Q: How does a binder grip a surface where exposed methionine, leucine and phenylalanine sit among acids and polar side chains? It has to cover the greasy groups while giving the polar ones partners in place of water. The target is an anti-sigma factor antagonist from Mycobacteriaceae, and the binder is a nanobody.

Target: MQQFTEREVDGVIVVAAMGAVDMLTAPQLQDVITAAAQRKPSGLIVDMTEVDFLGSAGMQVLMASRNKLDPQTRFAVVADGPATSRPLKITGIADYIEMFSALDVALTNFSS

Starting nanobody: QVQLVESGGGVVQPGRSLRLSCAASGFTLSGYDTGWYRQAPGKQRELVADIERIGGIIRYADSVKGRFTISRDNSKNTMYLQMNSLKPEDTAVYYCARFNLEDPHYNYWGQGTQVTVSS

A model of the two together, with the target as the first chain:
């Protein structure tokens, strides 16, 4: 089972993550996001529903991705829980990255 | 030059304790995310414990929670891992690491210290 997978929904690429996003795995997340961004999608969503630990390395990758994306690509994360949305809020990163509580909510919002 | 040197490993019986040390040079520990990782034979390296630079927030892997304690002594620029109630499944090479803010593909790792827990 791959830790980071991707699929496309109506021009939006969804990168689904699971497990721990730490110093060992954040580089792989960065590579998947970078490859997805090169296809110039209308949106890119990192779905962290199955992430059980989001460390500083993972949060840095999310910020770097937000800062590097084409302005025409809308970027958001799906995070709702103590492992993901809480560290994003405590660090202040949630002020700079769109966050949704669920993937279906994010996808509906991206299509409007 | 950034260097991390682990020490304190050894062979111990189950239920015993060990304290690992990570001496850092070329940077100040409190300015970076740092932590302990381990790799058992034939397995992938995994997180044991980490200290975030902002707020000093500490996180542990579920498998060691309640048994291991990470700490730092900034006056000695040294990070520690106190390992209590050791089990055979804790057998691994233990590494200390520092996050590389500029490129997460090239984090800084020590050379490792072997911990073997056997009866």
């Amino acid at each position: 089972m791959q830790q980071f997978t991707e699929r496309e929904v109506d021009g939006v690429i969804v990168v689904a993550a699971m497990g721990a996003v730490d110093m060992l795995t954040a580089p792989q997340l960065q590579d998947v996001i970078t490859a997805a961004a090169q296809r110039k999608p209308s949106g890119l969503i990192v779905d962290m529903t199955e992430v059980d630990f989001l460390g500083s390395a993972g949060m840095q990758v999310l910020m770097a991705s937000r800062n590097k994306l084409d302005p025409q690509t809308r970027f958001a994360v799906v995070a709702d829980g103590p492992a993901t949305s809480r560290p994003l809020k405590i660090t202040g990163i949630a002020d700079y990255i769109e966050m949704f509580s669920a993937l279906d909510v994010a996808l509906t919002n991206f299509s409007s | 030059q950034v260097q991390l040197v682990e020490s304190g490993g050894g062979v111990v019986q189950p239920g015993r304790s060990l304290r690992l040390s990570c001496a850092a040079s070329g940077f100040t520990l409190s300015g970076y995310d740092t932590g302990w990782y381990r790799q058992a034979p034939g397995k992938q390296r995994e997180l044991v414990a980490d200290i975030e630079r902002i707020g000093g927030i500490i996180r542990y892997a579920d498998s060691v929670k309640g048994r291991f304690t990470i700490s730092r002594d900034n006056s000695k620029n040294t990070m520690y891992l106190q390992m209590n109630s050791l089990k055979p499944e804790d057998t691994a090479v233990y590494y200390c690491a520092r996050f590389n803010l500029e490129d997460p593909h090239y984090n800084y790792w020590g050379q490792g210290t072997q911990v073997t827990v056997s009866s």

A: All structures and binding changes here are computed, and none is confirmed by measurement. Numbering runs sequentially along each chain, with no antibody scheme, and residues are the binder's unless marked as the target's. Each variant is compared with the parent sequence, meaning the best design so far.

Q: A97 in CDR3 only grazes target M23. What does A to R at position 97 do to affinity?

A: It reduces predicted affinity. The variant has no reliable pose to read contacts from, but a long, charged side chain may fit poorly beside the methionine.

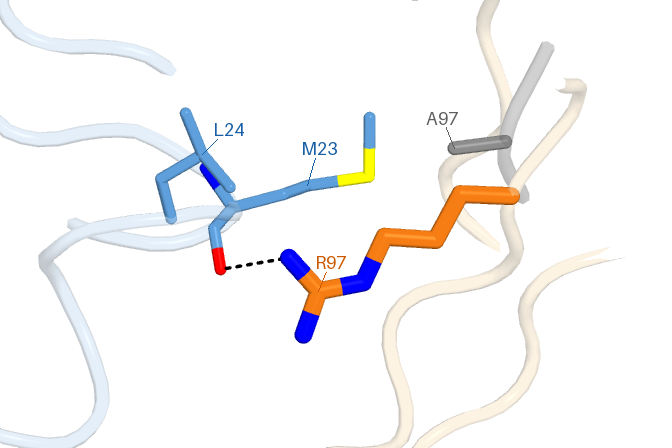
A to R at position 97 near target M23 and L24, with the old side chain gray, the new one orange and target residues blue. In every panel, a dashed line is a polar contact in that particular model; a bond that most other predictions lack is treated as absent in the text.

Q: P104 in CDR3 rests against target P27 and Q30. How does P to R at position 104 change affinity?

A: It probably lowers it, by the prediction. The binder's placement becomes uncertain. Proline's compact ring may both fit this helix surface and hold the loop in shape.

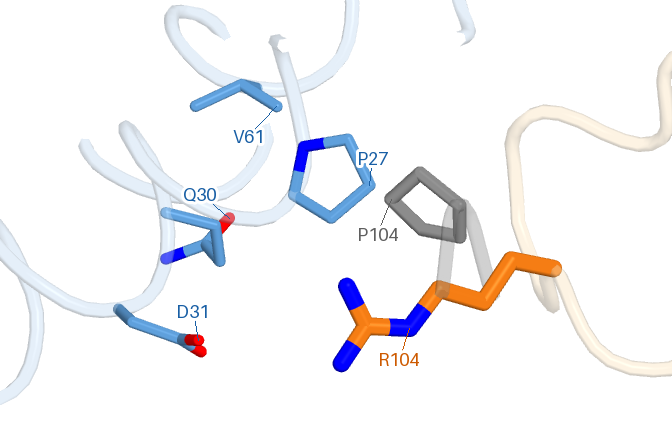
P to R at position 104, with target P27, Q30, D31 and V61.

Q: G55 in CDR2 makes no lasting target contact. Does G to L at position 55 damage binding?

A: It doesn't; predicted binding improves greatly, and this becomes the parent sequence. L55 lies against target P87 and I90, while A97 and W109 gain contact with target M23. Covering more nonpolar surface probably outweighs a new close approach between like charges, D50 and target D22.

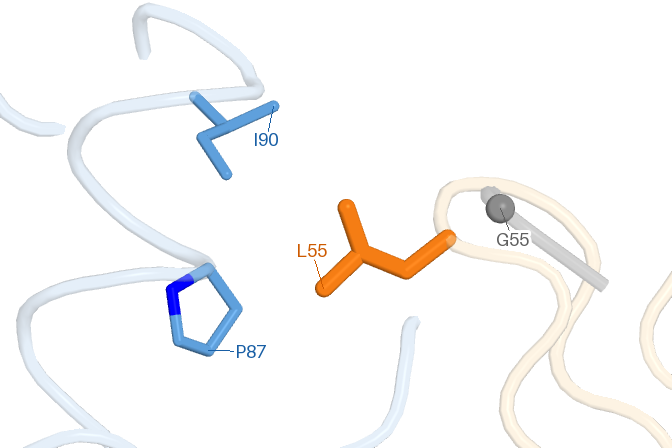
G to L at position 55, with target P87 and I90 and the old binder laid onto the new pose.

Q: D103 in CDR3 just brushes target Q30. What does D to F at position 103 do to affinity?

A: It reduces predicted affinity sharply. No dependable pose emerges, and the slight original contact doesn't explain the loss. Aspartate may support the loop's shape or suit a water-exposed position.

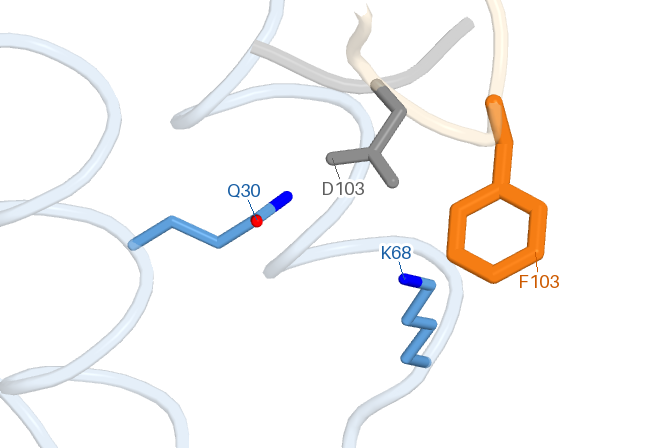
D to F at position 103, with target Q30 and K68 and the variant laid onto the parent's pose.

Q: N107 in CDR3 touches target M23 and hydrogen-bonds to its backbone. How does N to G at position 107 change affinity?

A: Affinity is expected to fall. Glycine hardly reaches target M23, and H105 loses its hydrogen bond to target Q30, though E52 gains one to target S56. The losses along CDR3 may outweigh that gain.

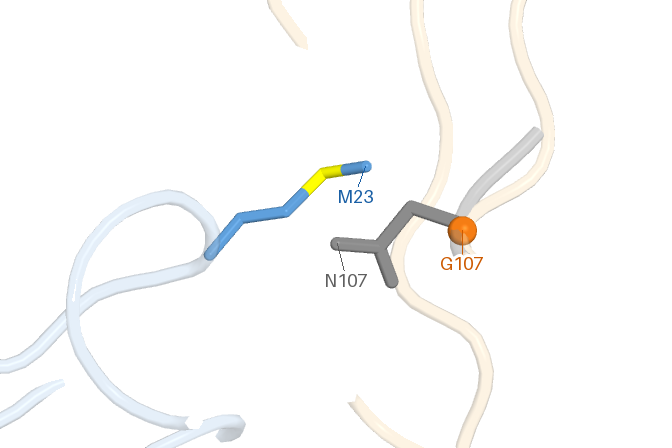
N to G at position 107, with target M23.

Q: R59 in CDR2 lies against target D22 and F53, forming a salt bridge with the aspartate. Assess whether R to Y at position 59 damages binding.

A: It does; modelled binding suffers. Tyrosine contacts target A20, D52 and F53, and D50 is no longer close to target D22. But the salt bridge goes, as do the P104 contact and H105 hydrogen bond with target Q30, which probably costs more.

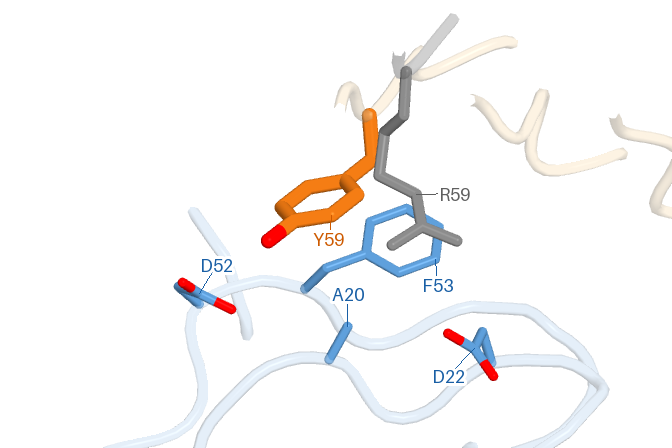
R to Y at position 59, with target A20, D22, D52 and F53.

Q: F99 in CDR3 sits against target M23 and A57. What does F to A at position 99 do to affinity?

A: It leaves predicted affinity about the same, and the parent sequence keeps F99. Alanine still touches target M23. P104 gains contact with target V61 and H105 with target Q30, while L55 leaves target P87. Small adjustments seem to make up for the missing ring.

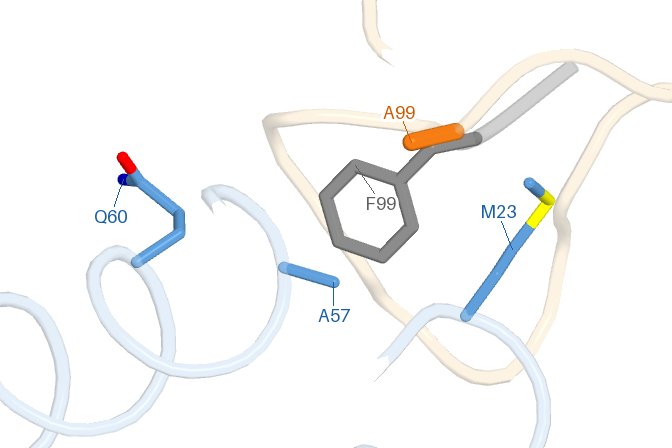
F to A at position 99, with target M23, A57 and Q60.

Q: H105 in CDR3 rests on target P27 and hydrogen-bonds to its backbone, as well as to target Q30 and D31. How does H to Y at position 105 change affinity?

A: It probably lowers it, as modelled. Tyrosine touches and hydrogen-bonds to target P27 and D31 but lacks the bond to target Q30. Histidine's smaller ring, with its nitrogens, may match this polar cluster better.

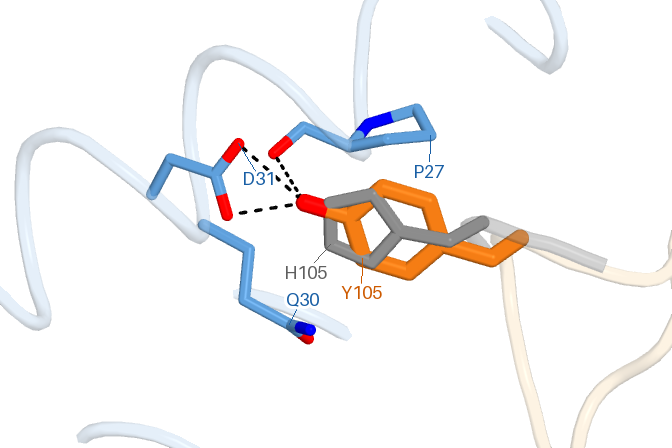
H to Y at position 105, with target P27, Q30 and D31.

Q: R98 in CDR3 has only a glancing contact with target M23. Does R to K at position 98 damage binding?

A: It does; predicted binding weakens. Lysine keeps the charge and the same faint contact, so the interface offers no explanation. Arginine may help support CDR3 from within the nanobody.

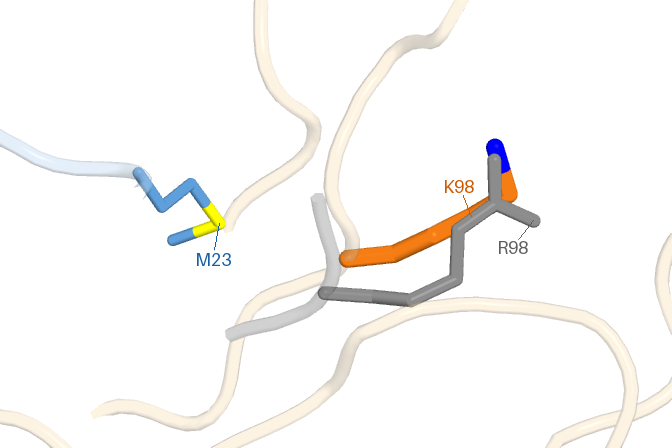
R to K at position 98, with target M23.

Q: R53 in CDR2 leans on target S56. What does R to V at position 53 do to affinity?

A: It raises predicted affinity, and the edit joins L55 in the parent sequence. Valine has no steady contact itself, but E52 now hydrogen-bonds to the backbone and side chain of target S56. L55 trades target I90 for target F53, and I54 leaves target T91. Removing the bulky arginine may let its neighbors settle more favorably.

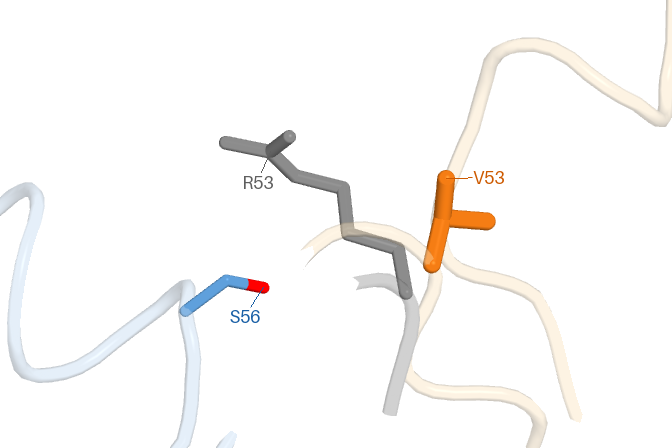
R to V at position 53, with target S56.

Q: N107 still touches target M23 and bonds to its backbone. How does N to D at position 107 change affinity?

A: The prediction is that it lowers it. Aspartate keeps the contact but loses the hydrogen bond. It lacks asparagine's amide donor, and probably leaves a poorly compensated charge beside the methionine.

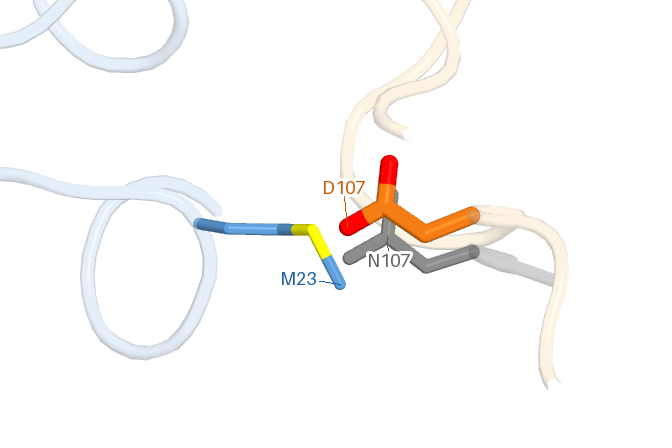
N to D at position 107, with target M23.

Q: D33 in CDR1 hydrogen-bonds to target S56. Assess whether D to I at position 33 damages binding.

A: It does; computed binding suffers badly. Isoleucine touches target S56, but its side chain cannot hydrogen-bond. The serine hydroxyl apparently needs a polar partner here.

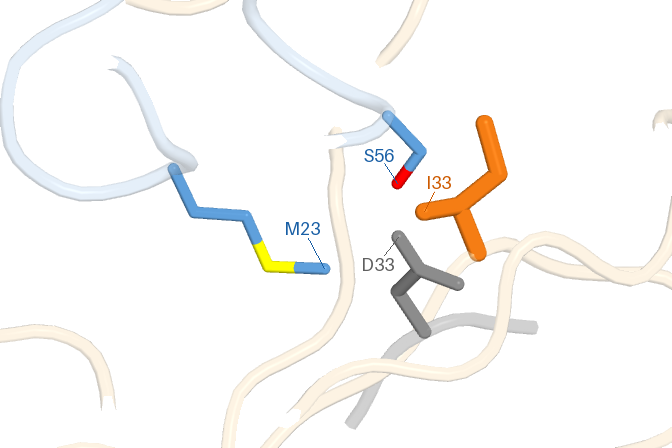
D to I at position 33, with target M23 and S56.

Q: E52 in CDR2 contacts target F53 and hydrogen-bonds to the backbone and side chain of target S56. What does E to Q at position 52 do to affinity?

A: It leaves predicted affinity roughly alone, so E52 stays. Glutamine keeps the contact with target F53 and bonds to the backbone of target L54 instead. D33 picks up the backbone of target S56, and packing shifts around I54 and L55. These exchanges seem to balance.

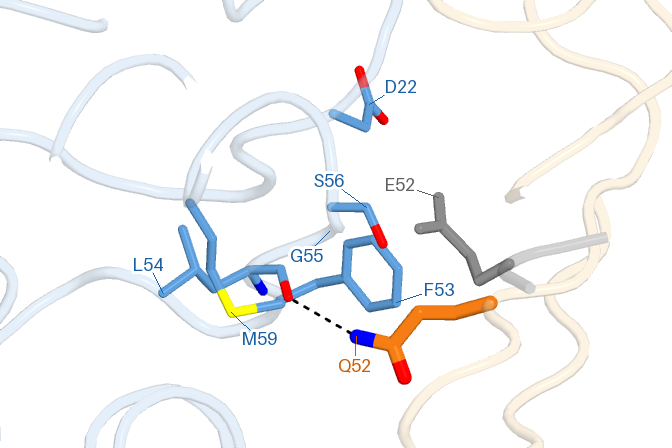
E to Q at position 52, with target D22, F53, L54, G55, S56 and M59.

Q: With V53 now in the parent sequence and N107 bonded to the backbone of target M23, how does N to G at position 107 change affinity?

A: Here it is predicted to raise it, and the edit is carried forward. Glycine again only skims target M23. D33 gains packing and a backbone hydrogen bond at target S56, and I54 reaches target P87, while E52 loses its bonds to that serine and L55 leaves target F53. This time H105 keeps its bond to target Q30. Glycine may allow a repositioning that pays off only with the altered CDR2.

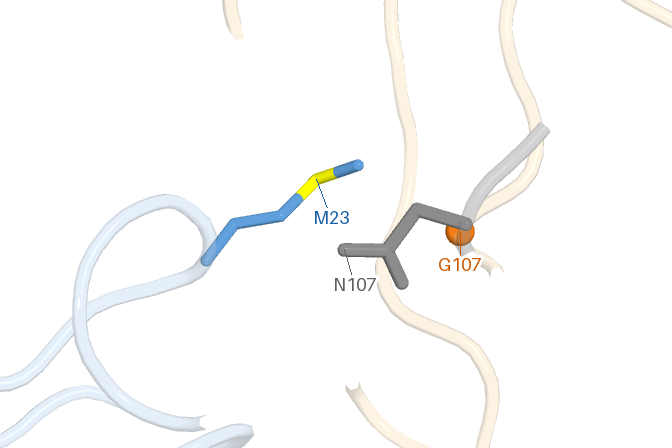
N to G at position 107, with target M23.

Q: R59 still contacts target F53 and pairs with target D22. Does R to M at position 59 damage binding?

A: It does; predicted binding drops steeply. Methionine touches target F53, G55, S56 and M59 but forms no salt bridge. I54 also loses target P87, and P104 loses target V61. Extra packing apparently cannot replace the charge pair.

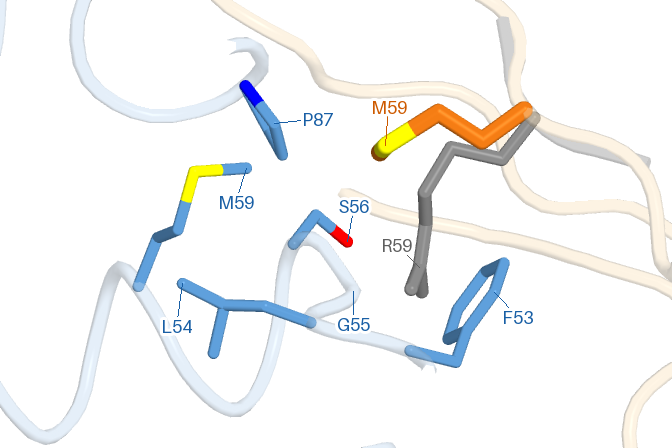
R to M at position 59, with target F53, L54, G55, S56, M59 and P87 and the old binder laid onto the new pose.

Q: R98 still only grazes target M23. What does R to L at position 98 do to affinity?

A: It reduces modelled affinity greatly. Leucine's own contact is just as faint, but the pose shifts. Despite some gains elsewhere, D33 loses its packing and backbone bond at target S56, and Y37 leaves target M23. Together with the lysine variant, this suggests a structural role for arginine.

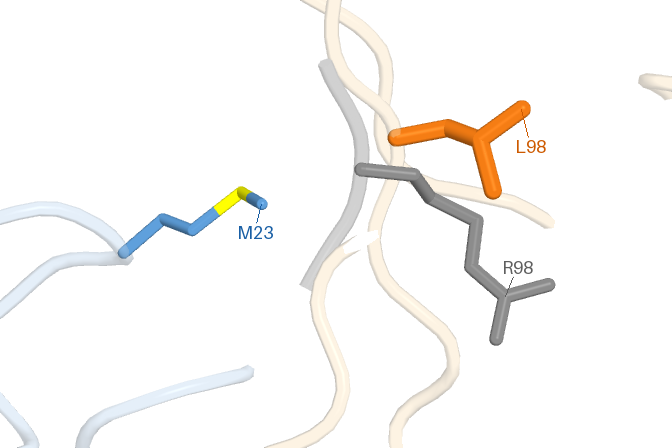
R to L at position 98, with target M23.

Q: In the parent sequence carrying V53 and G107, R59 meets target D22 and F53. How does R to Y at position 59 change affinity?

A: Affinity is expected to fall a long way. Tyrosine again contacts target A20, D52 and F53 with no salt bridge, and P104 loses target P27, Q30 and V61. Every replacement tried here also disturbs CDR3 contacts, so arginine may steady the whole pose.

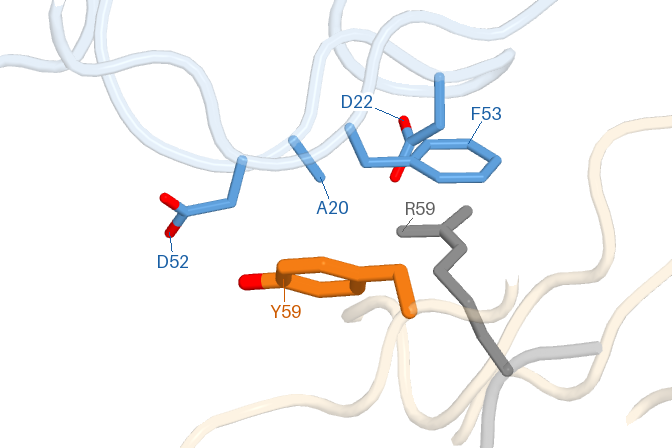
R to Y at position 59, with target A20, D22, D52 and F53.

Q: H105 still hydrogen-bonds to target Q30, D31 and the P27 backbone. Assess whether H to Y at position 105 damages binding in this parent sequence.

A: It does; predicted binding suffers. Tyrosine keeps the bonds to target P27 and D31, and F99 trades target S56 for target Q60. The missing bond to target Q30 is again the likely cost.

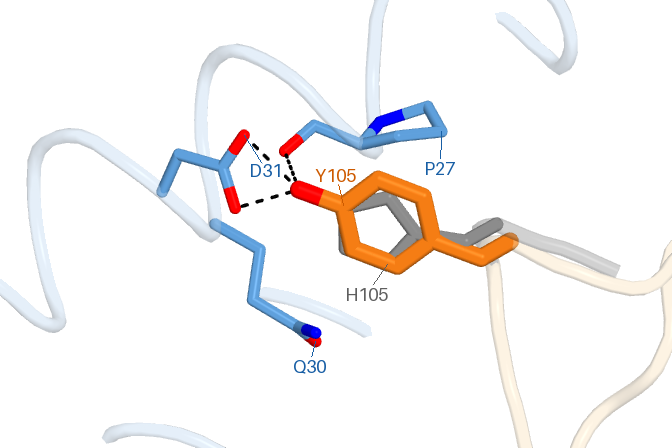
H to Y at position 105, with target P27, Q30 and D31.

Q: Which design comes out best overall?

A: The one combining G to L at position 55, R to V at position 53 and N to G at position 107. It is predicted to bind far better than the start, with a confidently modelled interface.

Its sequence: QVQLVESGGGVVQPGRSLRLSCAASGFTLSGYDTGWYRQAPGKQRELVADIEVILGIIRYADSVKGRFTISRDNSKNTMYLQMNSLKPEDTAVYYCARFNLEDPHYGYWGQGTQVTVSS

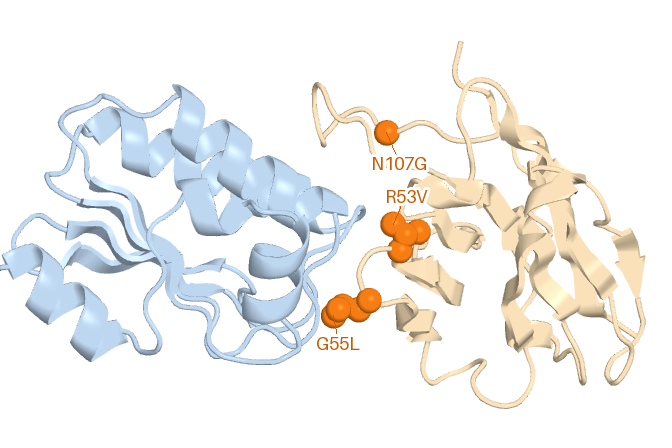
The whole complex, with the target pale blue, the binder pale orange and side chains that differ from the start as orange spheres.

Q: What does this target want from a binder?

A: The predictions favor nonpolar cover on two patches. I54 and L55 meet the target helix around P87, while Y37, A97, F99 and W109 gather around target M23 and L24. Position 97 prefers alanine to arginine, and the ring at 99 appears dispensable.

They also favor specific polar partners: aspartate at 33 for target S56, arginine at 59 for target D22, and histidine at 105 for target Q30, D31 and the P27 backbone. Swapping these for greasier or larger aromatic side chains is disfavored even when new contacts form. Position 52 accepts an acid or an amide.

In the loops, the predictions favor keeping P104, along with R98 and D103, which hardly touch the target. They prefer valine to arginine at 53 and disfavor aspartate at 107. Glycine at 107 is favored only once V53 is present, so an edit needs judging in the sequence that will carry it.